An aspartate near the end of a helix stands out in this binding site, its negative charge set between a hydrophobic patch and a polar loop. It belongs to the target, a RelE/ParE family toxin of a type II toxin-antitoxin system from Acidobacteriota. The binder is a nanobody, numbered sequentially along its chain. All structures and binding effects here are computed, and none is measured.

Target sequence: MATHLIYEGRLFKIYAWKEKDSCQVLDFLSKLDEESNNDSKRLVYLIQRTASVGIIKNERQSRLLENGIYEFKAPNTSRILYFFDKGSIIICTHGFGGKHGAGKTVKKEIERATEIKDRYLRGKNDVKNKKQK

Starting nanobody: QVQLVESGGGLVQAGGSLRLSCAASGRTHSIFRMGWFRQAPGKERESVAAIRVFSGKTHYADSVKGRFTISRDNSKNTVYLQMNSLKPEDTAVYYCAARDLFLISDPGEYDYWGQGTQVTVSS

That aspartate is target D33, which starts out in salt bridges with binder R33 and R99. Each trial mutates the best design so far and is compared with it.

What does L101I do in the nanobody's CDR3 loop?

Predicted affinity stays about the same. Isoleucine rests against target L29 and V44 just as leucine does, suggesting that this patch accepts either shape. The starting design stays.

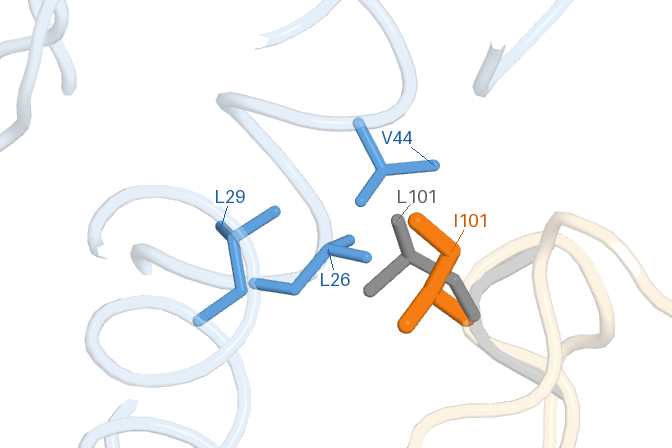
L101I beside target L26, L29 and V44, with the old side chain gray, the new orange and target residues blue. Here and below, any dashes link polar atoms that lie close in one sampled model; some don't hold up in repeat predictions, and the text doesn't count them.

How does F32T fare in CDR1?

It is predicted to improve binding, and is kept. Phenylalanine lies against target S30 and D33, whereas threonine meets target L26. Binder L101 trades target V44 for D33, and binder F102 gains a backbone hydrogen bond to target Q48. The smaller residue may let its neighbours settle more snugly.

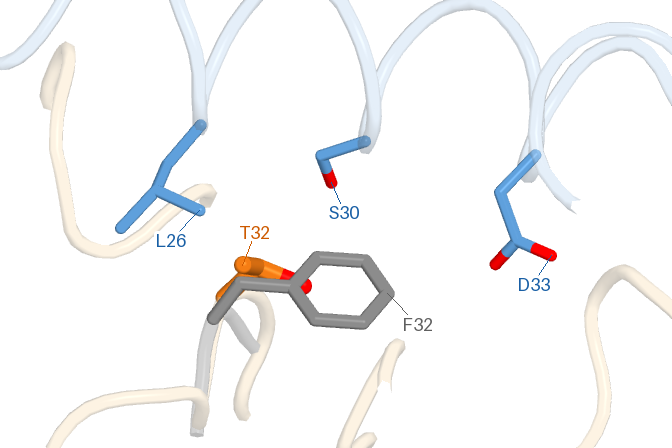
F32T with target L26, S30 and D33.

What about H29M, also in CDR1?

Predicted binding is essentially unchanged. Methionine keeps the backbone hydrogen bond to target H4 and the contact with I6, and adds target L5. That bond needs no particular side chain, which may explain the tolerance. The mutation is set aside.

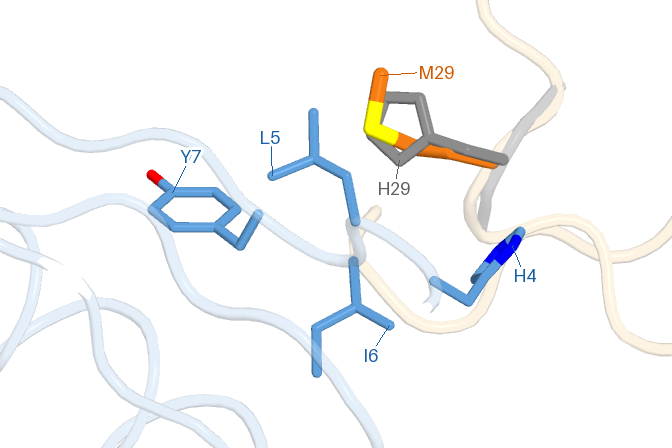
H29M with target H4, L5, I6 and Y7.

What happens with S30R, R33S and F54V together?

Predicted affinity falls, so they are dropped. Binder R30 reaches target I6, but serine cannot maintain R33's salt bridges to target D33 and E34. In CDR2, valine touches target D27 instead of the H4, C23 and L26 covered by phenylalanine. The pose shifts, and either loss could be responsible.

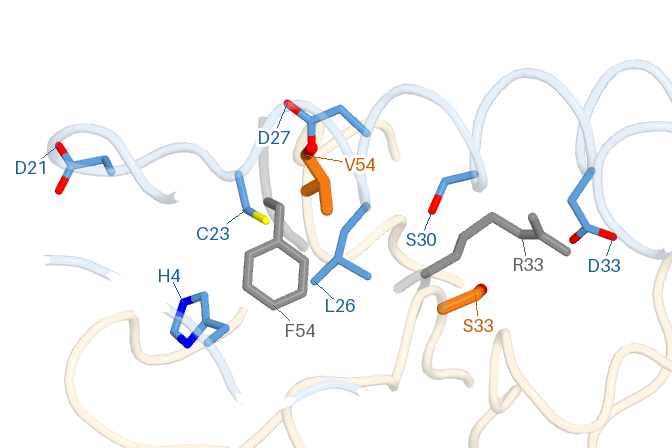
F54V and R33S with target H4, C23, L26, D27 and D33.

How do T32F, R52L and S105G affect the design?

They are predicted to weaken binding and are discarded. Uncharged leucine gives up binder R52's salt bridges to target D27 and E34, a plausible cost on this acidic helix. Binder position 32 swaps target L26 for S30, and G105 loses serine's backbone hydrogen bond to target K41.

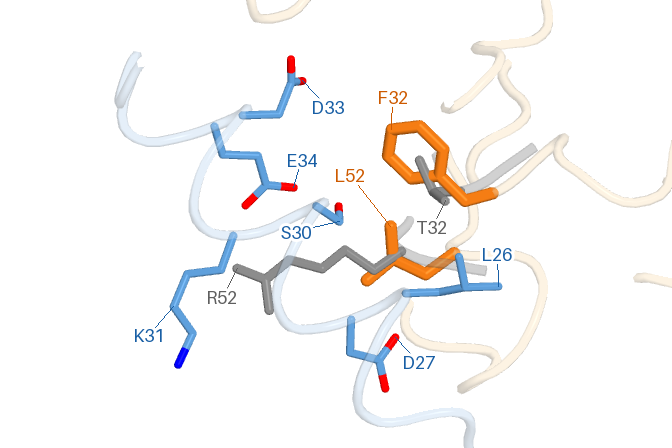
R52L and T32F with target L26, D27, S30 and E34.

What comes of R33Q, F54G, S105D and P107D?

Predicted affinity falls sharply, and none is retained. Glutamine is polar but uncharged, so the salt bridges to target D33 and E34 disappear. Glycine forms backbone hydrogen bonds with target S22 and C23 but has no ring to bury. Binder D105 only grazes target K41, and D107 loses proline's contact with target S36.

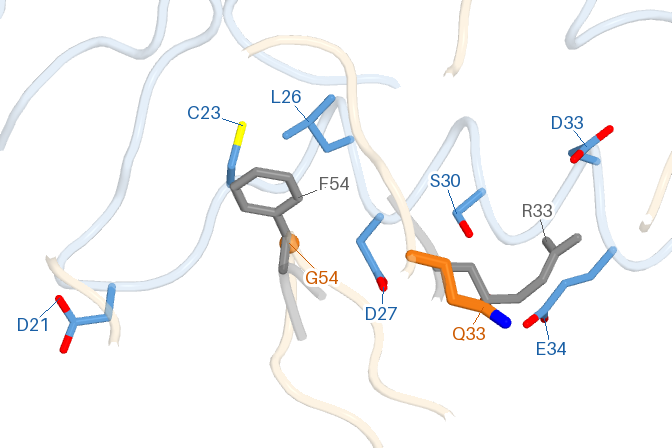
F54G and R33Q with target C23, L26, D33 and E34.

And S55A, L101I and P107I?

This trio is predicted to strengthen binding and becomes the best design so far. Where proline touches only target S36, binder I107 spreads across target D33, S36, N37 and N38. Binder A55 still meets target D27, without serine's hydrogen bond, and I101 retains target L29 and D33. The wider packing may help, though no trial isolates it.

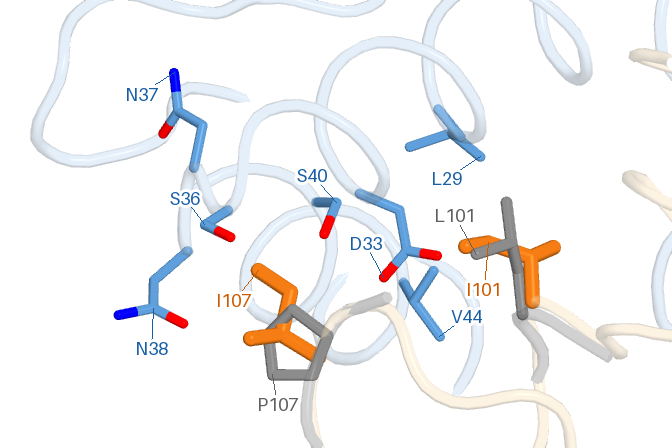
P107I and L101I with target L29, D33, S36, N37 and N38.

How does CDR3 respond to I101E, F102L, D106Y and G108H?

These mutations are predicted to impair binding severely and are dropped. No reliable pose emerges, so the new contacts are unknown. Glutamate might be unwelcome beside target L29 and the like-charged D33, and leucine might underfill the space binder F102 occupies among target I6, Y7, V44, I47 and Q48.

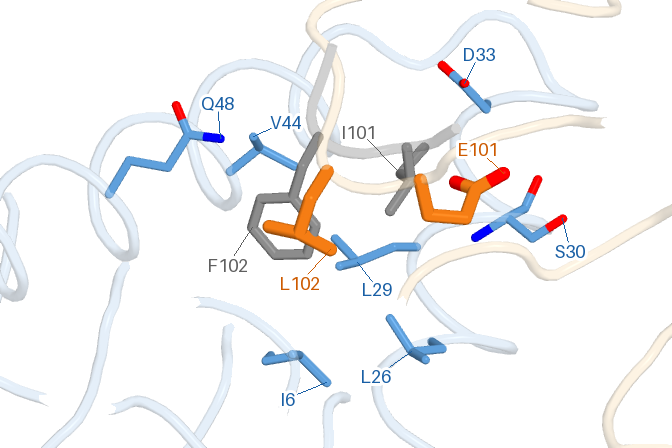
F102L and I101E with target I6, L29, D33, V44 and Q48.

What follows from S30I, R33K, R52K and G108E?

Predicted affinity falls steeply and the pose moves, so the set is rejected. Binder I30 gains packing against target I6 and L26, but K33 and E108 find no lasting partner, and G108's backbone hydrogen bond to target D33 is gone. Binder K52 pairs with target E34 only, losing D27. Lysine keeps the charge but may lack arginine's reach and multiple hydrogen-bond donors.

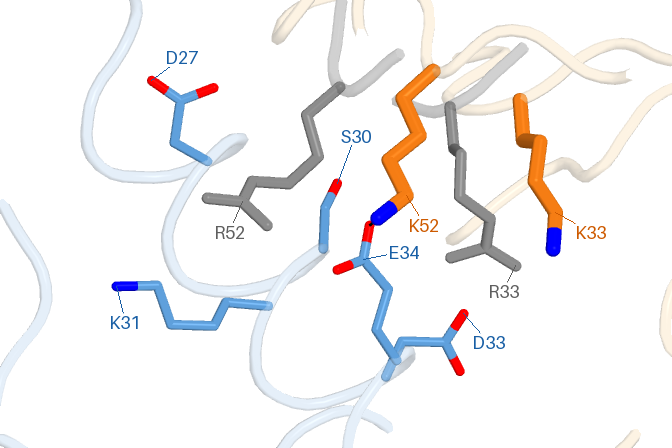
R52K and R33K with target D27, D33 and E34.

What does F54L do alone?

It is predicted to weaken binding, so phenylalanine stays. The ring covers target H4, C23 and L26, while leucine touches only C23 and loses the backbone hydrogen bond to it. Hydrophobicity alone seems insufficient here, and a broad, flat side chain probably fits better.

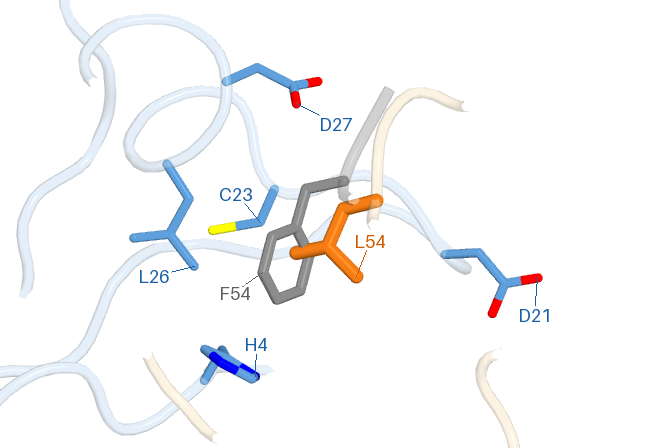
F54L with target H4, C23 and L26.

Where do S30G, F54V, R99I and F102I lead?

They are predicted to impair binding greatly and are not kept. Without a trustworthy pose, only the old contacts offer clues. The binder gives up both interface phenylalanines and R99's salt bridge to target D33, and their separate costs cannot be resolved.

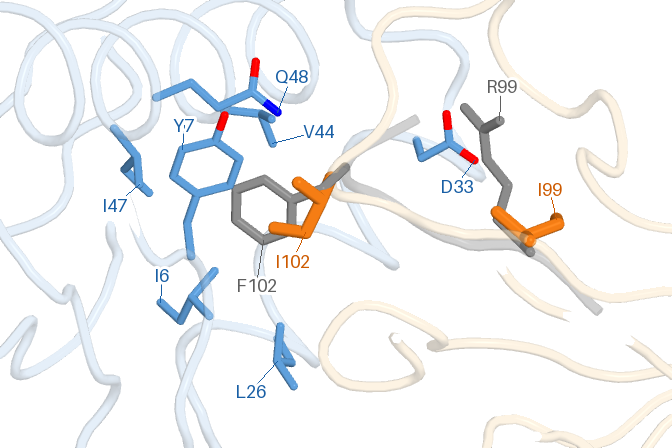
F102I and R99I with target I6, Y7, D33, V44 and I47.

What is the effect of T32A, R52N, I107Y and G108N?

Predicted affinity falls, and the best design so far stands. Binder Y107 adds hydrogen bonds to target N38 and contact with K41, while N108 preserves the backbone bond to target D33. However, binder A32 scarcely reaches target L26, and N52 offers a hydrogen bond to target E34 in place of arginine's salt bridges. These losses may outweigh the gains.

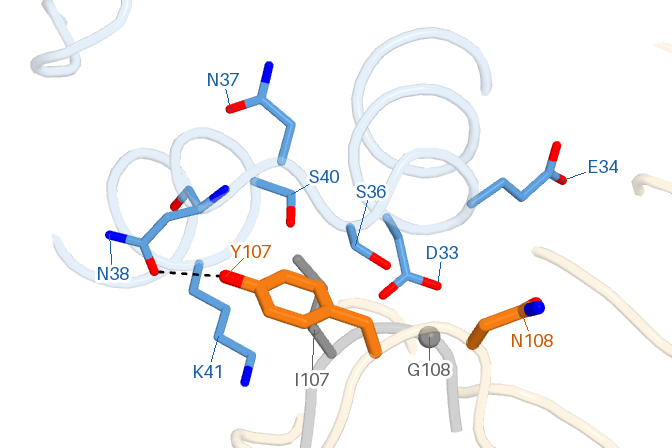
I107Y and G108N with target D33, N38 and K41.

How about T32F, R52L and I107P?

Binding is predicted to weaken markedly, and they are discarded. Again binder F32 leaves target L26 for S30, and L52 cannot pair with target D27 or E34. Proline shrinks the contact at binder position 107 to target S36, which may compound the damage.

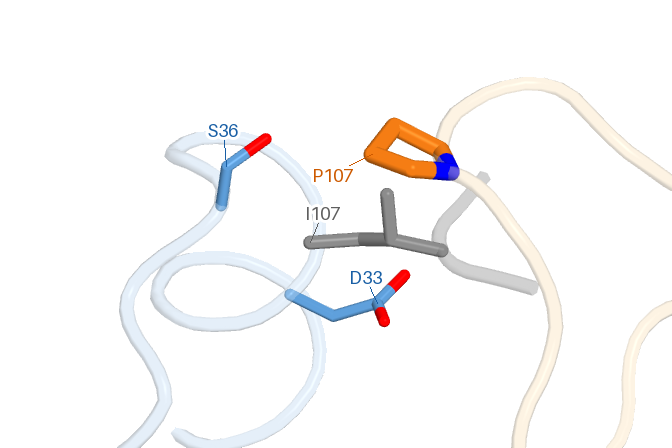
I107P with target D33 and S36, the old binder overlaid on the new pose.

What do T32R, F54I and F102M bring?

They are predicted to impair binding and are left behind. Binder R32 gains a salt bridge to target D27, but the pose shifts and binder R33 loses target E34. Binder I54 leaves the ring's site for target D27, while M102 keeps target I6 and V44 but loses Y7 and I47. Reduced aromatic packing is one possible cause.

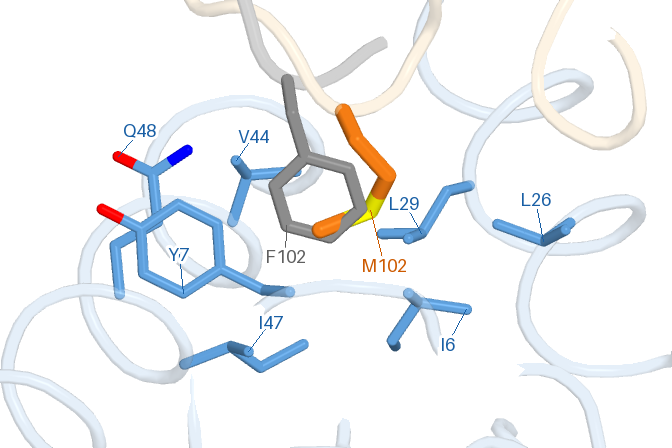
F102M with target I6, Y7, L26, V44 and I47.

How does the design fare with H29M, V53L, I104L and D106P?

Predicted affinity rises, and all four are kept. Binder M29 again adds target L5, and L104 gains a backbone hydrogen bond to target K41. Binder L53 just brushes target D21, and P106, like the aspartate it replaces, hardly meets target K41. Proline might stiffen CDR3, but the contacts do not single out a cause.

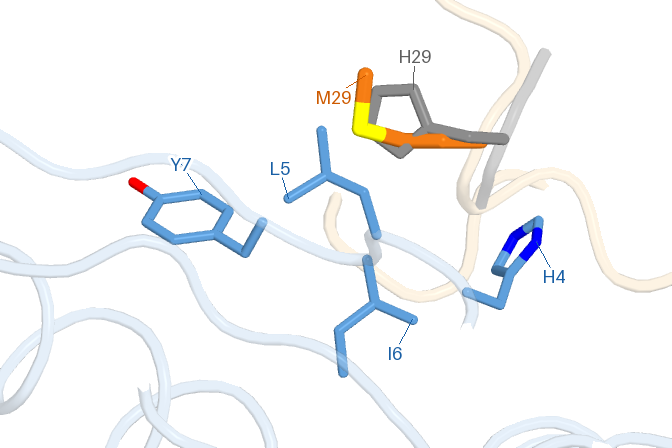
H29M with target H4, L5, I6 and Y7.

This design is the best overall, with a confidently modelled interface and much stronger predicted binding than the start. It carries H29M, F32T, V53L, S55A, L101I, I104L, D106P and P107I.

Final nanobody: QVQLVESGGGLVQAGGSLRLSCAASGRTMSITRMGWFRQAPGKERESVAAIRLFAGKTHYADSVKGRFTISRDNSKNTVYLQMNSLKPEDTAVYYCAARDIFLLSPIGEYDYWGQGTQVTVSS

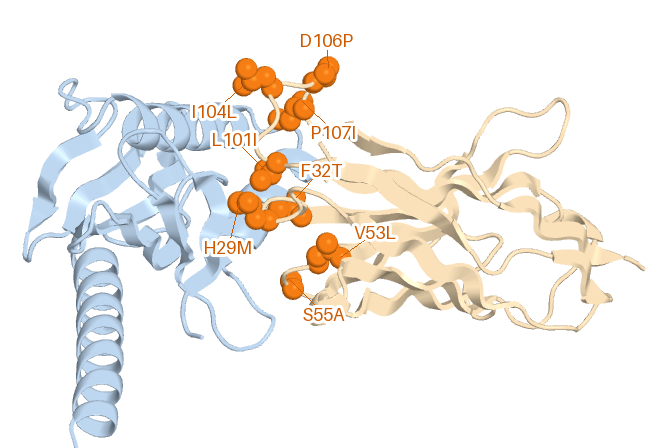
The final complex, with the target pale blue, the binder pale orange and side chains that differ from the start as orange spheres.

What does this target want from a binder?

The predictions favor arginines at binder positions 33, 52 and 99, facing target D27, D33 and E34. They favor phenylalanine at 54, over target H4, C23 and L26, and at 102, among target I6, Y7, V44 and I47. Compact threonine suits binder position 32, leucine or isoleucine suits 101, and isoleucine at 107 covers the target's S36 to N38 stretch. Backbone hydrogen bonds to target H4, D33 and K41 complete the interface.

Designs that replace those arginines, even with lysine, lose either ring, or put acidic residues near target D33 all have weaker predicted binding. Most of that evidence comes from combined mutations, so the firmest lessons are to avoid phenylalanine at binder position 32 and to keep it at 54.